# Substitutions in a nanobody directed at a CHAD domain-containing protein

The target was a CHAD domain-containing protein from *Dulcicalothrix desertica*.

Target sequence: MTSTTLLRSYLRGMTKLQIEQSLDSNYEVLHSLRKQAKRLRSQMELFTEFYGSNYAEHLTEVKNVQNILGEIYNSDVLEDWLIDVFGKDFTENLPTLTNLLVDKRHQLWQQWVLTRKHHTQSDKRNQMYLAILHQL

Starting nanobody, numbered sequentially along the chain: DVQLVESGGGLVQPGGSLRLSCAASGDTFSSKDNGWYRQAPGKQRELVATIRLLLPPAYADSVKGRFTISRDNAKNTVYLQMNSLRPEDTAVYYCNAIGPRRGGGRPDYWGQGTLVTVSS

Structure prediction before any mutation:
């Protein structure tokens, strides 16, 4: 997959995630986007030494997206495991754990919403597109 | 298998209220996330409200402040309290349930729908 294709796929995925119209597509689209961010990050890291601080700033932004989505995915997997082992009643039977999980997911979701807004603004998308594709 | 049964629809005047219920059958069903969708004649189905196990509820902008989603895990039932109803809320309302991830996807269940008509 070319660097142009990776960037377009990443930006398209970021746009699709503002739809909270399907519960399942939110989780699966987030996981797919996490993988896309990982691939884009890896491609960009091949060229960081050659392209200066503006390129490095966009690389850091892609790393942040990958990290936030990774934590969201890990939290989602843990929740699935808890439901499988303890049933959905774990929230009533394990209140201290539940409070920690609620706080963590709420924090991650707030971070994700702000991060996604930043990346989907049209001028920011164009700046990222130009900075990455003219260097790649 | 799992069946979702909506109830509580009907005819109501503008400004009125209705409470929809969505009961899940199946002793082994453990819902992770639930939602309410609606489809008006000639329109695409749209999300109205979601309730996720460890996150606060979320609402479509068109219903914020008027609708409230809630869940009673002991009864395996999800509710949609609809207040200050408007003619544009007229639609068939569907409930949705998504379970924990298995294999590569999540179990995804839909009810048959309940009609809400808001008219004088």
């Amino acid at each position: 997959m070319t660097s142009t294709t990776l960037l377009r796929s990443y930006l398209r995925g970021m746009t699709k995630l503002q739809i909270e119209q399907s519960l399942d597509s939110n989780y699966e689209v987030l996981h797919s986007l996490r993988k896309q961010a990982k691939r884009l990050r890896s491609q960009m890291e091949l060229f960081t030494e050659f392209y200066g601080s503006n390129y490095a700033e966009h690389l850091t932004e892609v790393k942040n997206v990958q990290n936030i989505l990774g934590e969201i995915y890990n939290s989602d997997v843990l929740e699935d495991w808890l439901i499988d082992v303890f049933g959905k009643d774990f929230t009533e039977n394990l209140p201290t754990l539940t409070n920690l999980l609620v706080d963590k997911r709420h924090q991650l979701w707030q971070q994700w919403v702000l991060t996604r807004k930043h990346h989907t603004q049209s001028d920011k998308r164009n700046q990222m597109y130009l900075a990455i594709l003219h260097q790649l | 298998d799992v069946q979702l049964v909506e109830s509580g629809g009907g005819l109501v005047q503008p400004g009125g209220s209705l409470r929809l219920s969505c009961a899940a059958s199946g002793d082994t069903f453990s819902s992770k996330d639930n939602g309410w969708y609606r489809q008006a004649p000639g329109k695409q189905r749209e999300l109205v409200a979601t309730i996720r196990l460890l996150l606060p509820p979320a609402y479509a902008d068109s219903v914020k402040g008027r609708f409230t989603i809630s869940r009673d895990n002991a009864k395996n039932t999800v509710y949609l309290q609809m207040n200050s109803l408007r003619p544009e809320d007229t639609a068939v309302y569907y409930c949705n349930a998504i379970g924990p991830r298995r294999g590569g996807g999540r179990p995804d269940y839909w009810g048959q729908g309940t009609l809400v008509t808001v008219s004088s």

All structures and binding outcomes here were predicted by computer, and none was measured.

## Ala58 to Glu

Changing Ala58 to Glu in the binder's CDR2 left predicted affinity essentially unchanged. Alanine had no stable partner and glutamate only grazed target Trp109, while contacts with target Gln21 and Arg105 lapsed elsewhere. The starting design remained the current lead.

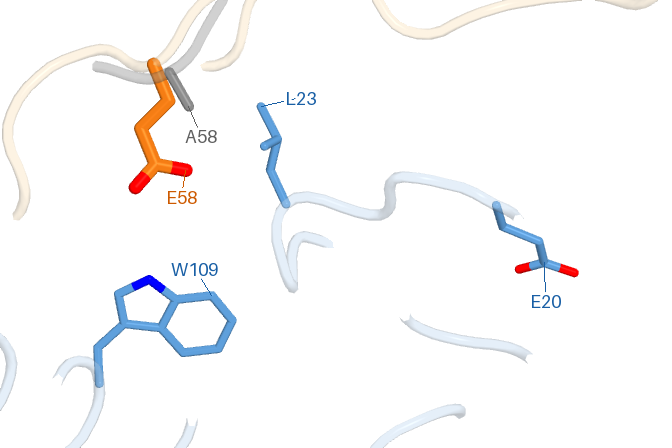
Ala58 to Glu near target Leu23 and Trp109, with the old side chain gray, the new one orange and target residues blue. Dashes in these pictures mark polar contacts in a single prediction; the description keeps to bonds found in a majority of the models.

## Leu55 to Asp

With Leu55 to Asp in CDR2, predicted affinity rose. Leucine had simply rested against target Arg105. Aspartate kept that contact, added a salt bridge to it and hydrogen-bonded to target Tyr27 and Trp109. A carboxylate probably suited this cluster of positive charge and hydrogen-bond donors better than a hydrocarbon did. The variant became the current lead.

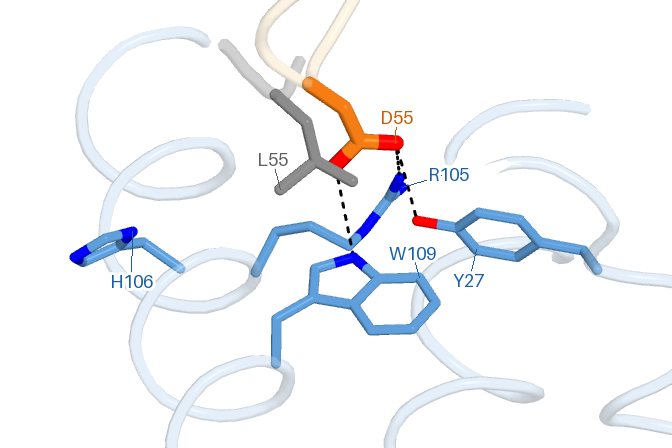
Leu55 to Asp with target Tyr27, Arg105 and Trp109.

## Arg106 to Tyr

Arg106 to Tyr, in CDR3, came out ahead in the prediction and was carried forward. Arginine had formed salt bridges with target Glu28 and Asp76, whereas tyrosine lay against target Tyr27 and Glu28. Binder Asp33 also settled against Tyr27, although binder Lys32 lost its bridge to Asp76. Aromatic packing may have outweighed the lost ion pairs, which often contribute little when exposed to water.

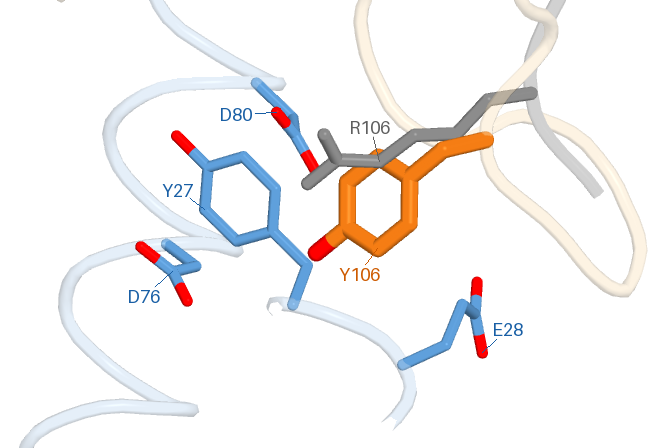
Arg106 to Tyr with target Tyr27, Glu28 and Asp76.

## Arg52 to Ile, Leu53 to Tyr and Leu54 to Ile

Together, Arg52 to Ile, Leu53 to Tyr and Leu54 to Ile fell far behind in the prediction, yielding no reliable complex. In the current lead, these CDR2 residues met the target at Tyr27 (Arg52), at Ile83 and Lys88 (Leu53), and at Glu79, Phe90, Leu101, Val102 and Arg105 (Leu54). Altered shapes may have spoiled this fit, but no single substitution could be blamed.

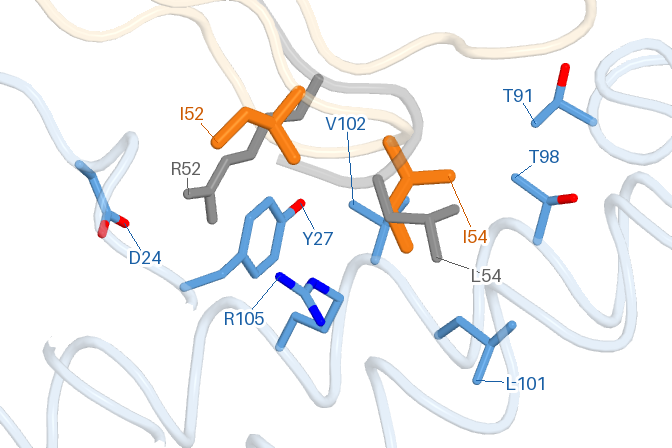
Arg52 to Ile and Leu54 to Ile, overlaid on the earlier pose near target Tyr27, Leu101 and Arg105.

## Asp33 to Tyr, Arg52 to Asn and Tyr106 to Phe

The combination of Asp33 to Tyr in CDR1, Arg52 to Asn and Tyr106 to Phe was computed to be strongly unfavorable and was discarded. All three original residues had touched target Tyr27, Asp33 with a hydrogen bond. Remodelling that ring's surroundings was a plausible cause, though the variant had no dependable pose to inspect.

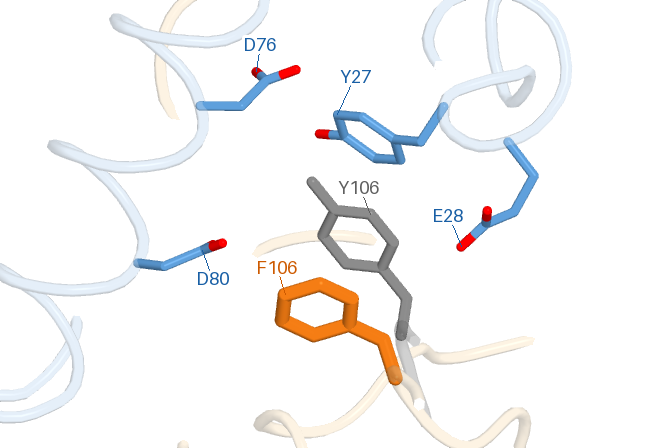
Tyr106 to Phe, overlaid on the earlier pose near target Tyr27 and Glu28.

## Tyr59 to Thr

Tyr59 to Thr, in CDR2, came out level in the prediction, so the current lead stood. Both side chains only brushed target Leu23, suggesting that the ring contributed little there.

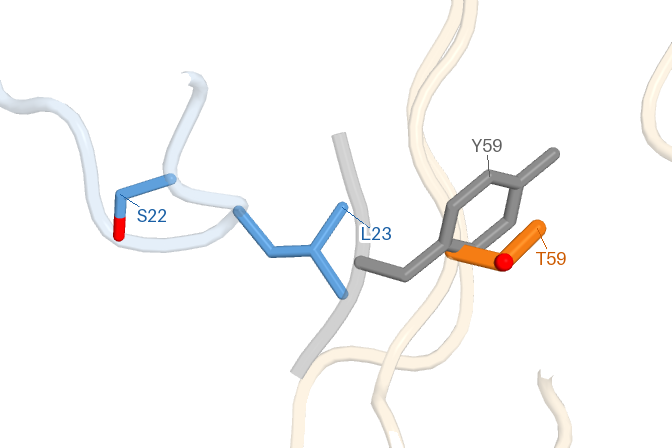
Tyr59 to Thr beside target Ser22 and Leu23.

## Asp33 to Asn, Leu54 to Arg and Tyr59 to Thr

Predicted affinity fell steeply with Asp33 to Asn, Leu54 to Arg and Tyr59 to Thr, and no credible pose emerged. Because Thr59 alone had been neutral, suspicion rested on the other two. Arginine would have brought positive charge into a largely hydrophobic site beside target Arg105, while asparagine may have altered the hydrogen bond to target Tyr27.

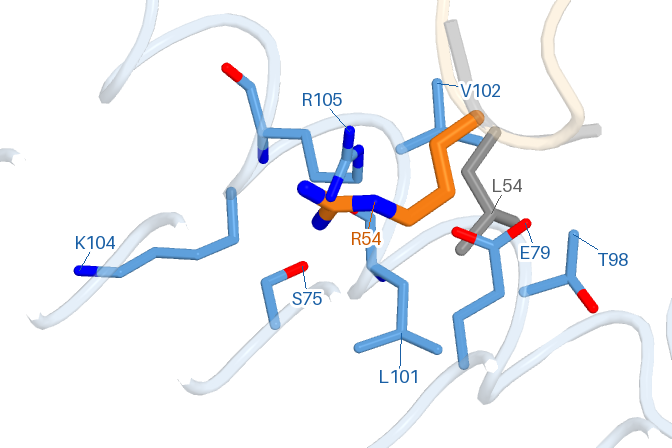
Leu54 to Arg, overlaid on the earlier pose near target Leu101, Val102 and Arg105.

## Lys32 to Arg, Arg101 to Ser and Tyr106 to Glu

A variant carrying Lys32 to Arg, Arg101 to Ser and Tyr106 to Glu came out far behind in the prediction. Binder Lys32 had touched target Tyr27 and formed salt bridges with target Glu79 and Asp80; arginine retained only the Asp80 bridge and a contact with Glu79. Binder Arg101 had engaged target Glu28 and Asp80, but neither Ser101 nor Glu106 held a partner. The pose shifted, and binder Pro100 left target Asp80 and Ile83. Making CDR3 more negative beside an acidic surface probably contributed.

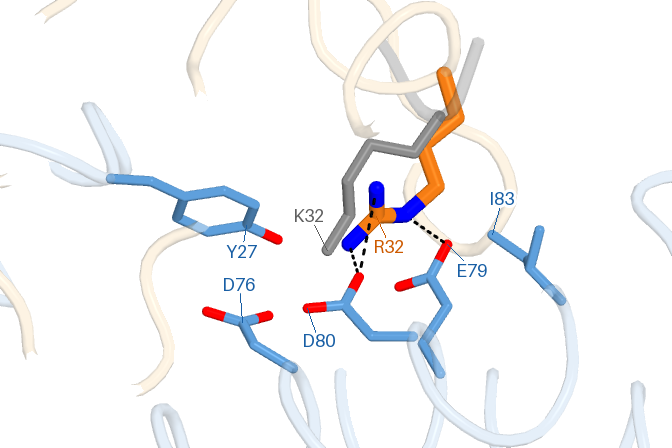
Lys32 to Arg with target Tyr27, Glu79 and Asp80.

## Asp33 to Leu, Asp55 to Lys and Arg101 to Ser

Combining Asp33 to Leu, Asp55 to Lys and Arg101 to Ser sharply lowered predicted affinity, and the complex could not be placed reliably. The substitutions removed side chains that had bonded to target Tyr27, Arg105 and Glu28, respectively. Lysine might also have repelled Arg105, but the effects could not be separated.

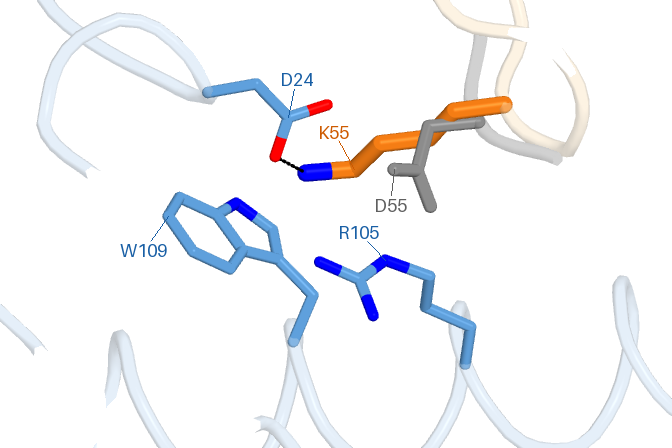
Asp55 to Lys with target Asp24, Arg105 and Trp109.

## Asp55 to Val

On its own, Asp55 to Val was computed to be highly unfavorable. Valine gave up the salt bridge to target Arg105 and lay against target Asp24 instead. Binder Leu54 also lost Arg105, and binder Arg101 lost target Glu28. New bonds from binder Arg52 to target Tyr27, Asp76 and Glu79 evidently did not compensate. Unlike the original leucine, valine failed even to touch Arg105, so both charge and shape probably mattered. Asp55 was retained.

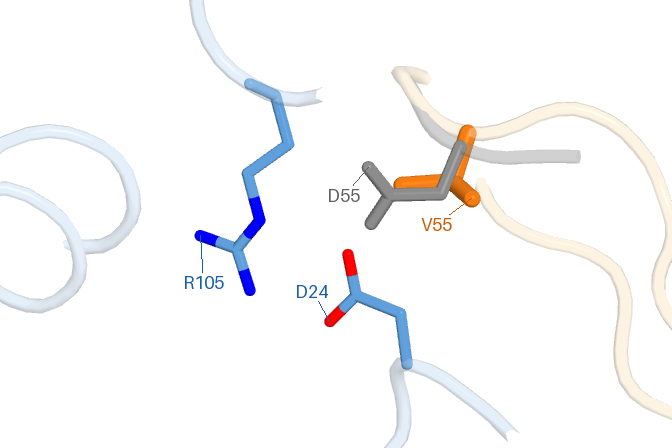
Asp55 to Val with target Asp24 and Arg105.

## Gly105 to Val

Gly105 to Val, in CDR3, made no appreciable difference to predicted affinity and was not adopted. Either residue merely skimmed target Glu28. Binder Arg101 lost its bonds to target Glu28 and Asp80, which suggested that they were dispensable.

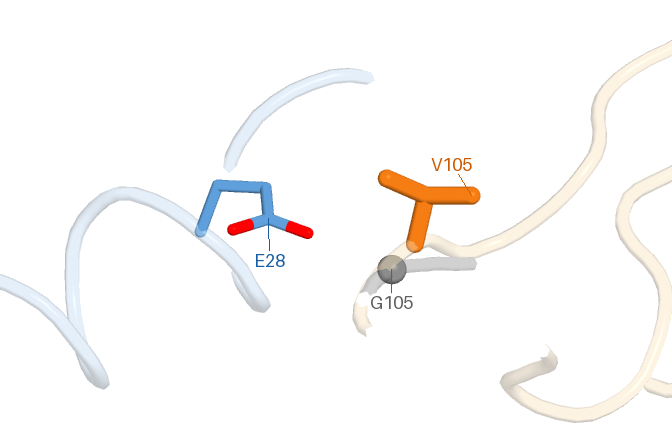
Gly105 to Val beside target Glu28.

## Asp33 to Glu

Asp33 to Glu was computed to be neutral, leaving the current lead in place. The longer side chain lost the hydrogen bond to target Tyr27 and only lightly met Ser25 and Tyr27. New hydrogen bonds, from binder Arg52 to the target Ser25 backbone and from binder Asp55 to target Trp109, may have offset this.

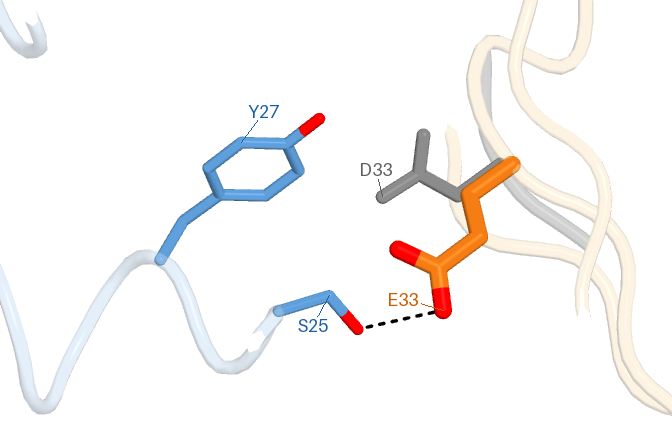
Asp33 to Glu with target Ser25 and Tyr27.

## Ser31 to Ala

Predicted affinity held steady with Ser31 to Ala in CDR1, and serine was kept. Both residues made only marginal contact with target Lys88, so the hydroxyl appeared to add little.

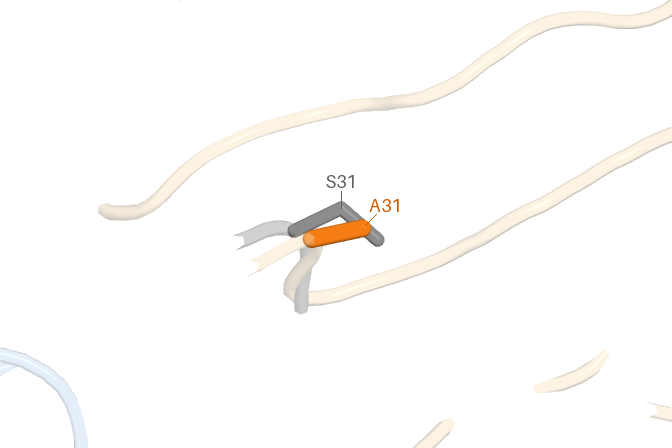
Ser31 to Ala, with no target residue close enough to be drawn.

## Leu53 to Asn, Ala58 to Phe and Gly105 to Val

The variant with Leu53 to Asn, Ala58 to Phe and Gly105 to Val came out ahead in the prediction and became the current lead. Binder position 53 exchanged contacts with target Ile83 and Lys88 for a hydrogen bond to Glu79 and packing against Phe90. Binder Phe58 reached target Gln21, where alanine had only grazed Ser22 and Leu23. Binder Ser30 also gained a hydrogen bond to the target Lys88 backbone. Val105 had no lasting partner and had been neutral alone, so the CDR2 pair seemed the likelier source of the gain.

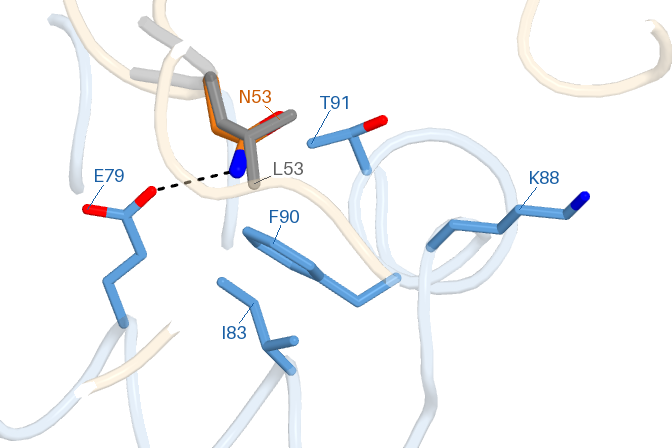
Leu53 to Asn with target Glu79, Ile83 and Phe90.

## Ser31 to Gln, Lys32 to Phe and Leu54 to Pro

With Ser31 to Gln, Lys32 to Phe and Leu54 to Pro, predicted affinity plunged and no trustworthy pose remained. Binder Ser31 had been peripheral, but phenylalanine could not reproduce the salt bridges from Lys32 to target Glu79 and Asp80. Proline may also have distorted CDR2 and vacated the hydrophobic site of Leu54. The variant was dropped, with the individual costs unresolved.

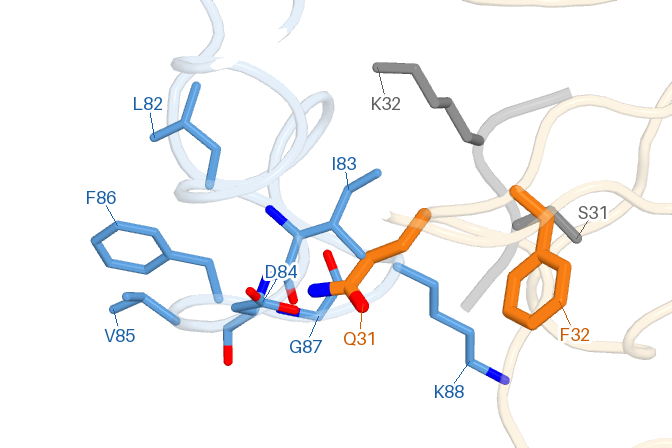
Ser31 to Gln and Lys32 to Phe, overlaid on the earlier pose near target Ile83, Asp84 and Lys88.

## Asn53 to Ile

Asn53 to Ile came out behind in the prediction, and asparagine stayed. Isoleucine kept contact with target Phe90 and added Ile83, but lost the hydrogen bond to Glu79. The site thus appeared to prefer a polar partner for that carboxylate over extra hydrophobic contact.

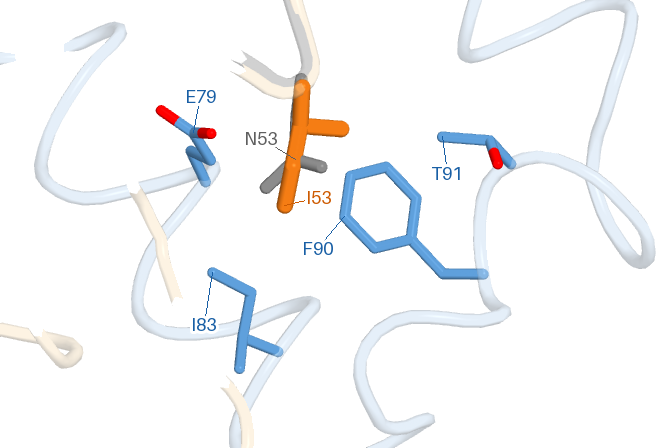
Asn53 to Ile with target Glu79, Ile83 and Phe90.

## The final design and the target's preferences

The best design carried Leu53 to Asn, Leu55 to Asp, Ala58 to Phe, Gly105 to Val and Arg106 to Tyr. It came out far ahead of the start in the prediction, with moderate confidence in its modelled interface.

Final sequence: DVQLVESGGGLVQPGGSLRLSCAASGDTFSSKDNGWYRQAPGKQRELVATIRNLDPPFYADSVKGRFTISRDNAKNTVYLQMNSLRPEDTAVYYCNAIGPRRGGVYPDYWGQGTLVTVSS

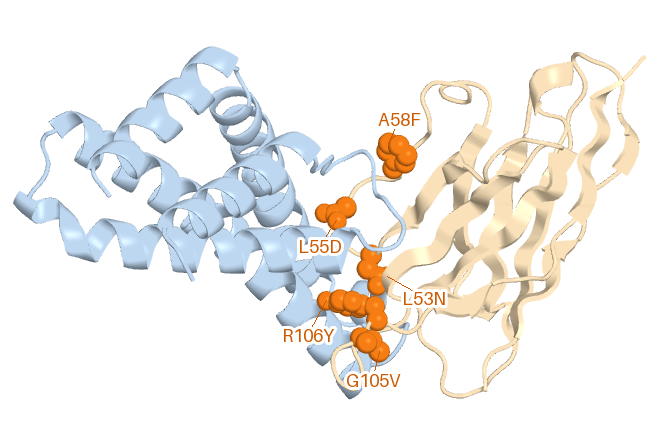
The final complex, with the target pale blue, the binder pale orange and side chains that differ from the start as orange spheres.

The predictions favored aspartate at binder position 55 to engage target Arg105 and Trp109, tyrosine at 106 against target Tyr27, and asparagine at 53 to bond with target Glu79. These preferences had support from single substitutions. Evidence from combined substitutions also favored keeping binder Leu54 among target Phe90, Leu101 and Val102, and binder Lys32 beside target Glu79 and Asp80. Binder position 33, next to Tyr27, accepted either acidic residue, while positions 31, 58, 59 and 105 tolerated the single changes tried.

The predictions disfavored valine at binder position 55 and isoleucine at 53. Less directly, they argued against positive charge near target Arg105, a more negative CDR3 facing the target's acidic residues, and replacing several of the binder's main contact residues at once.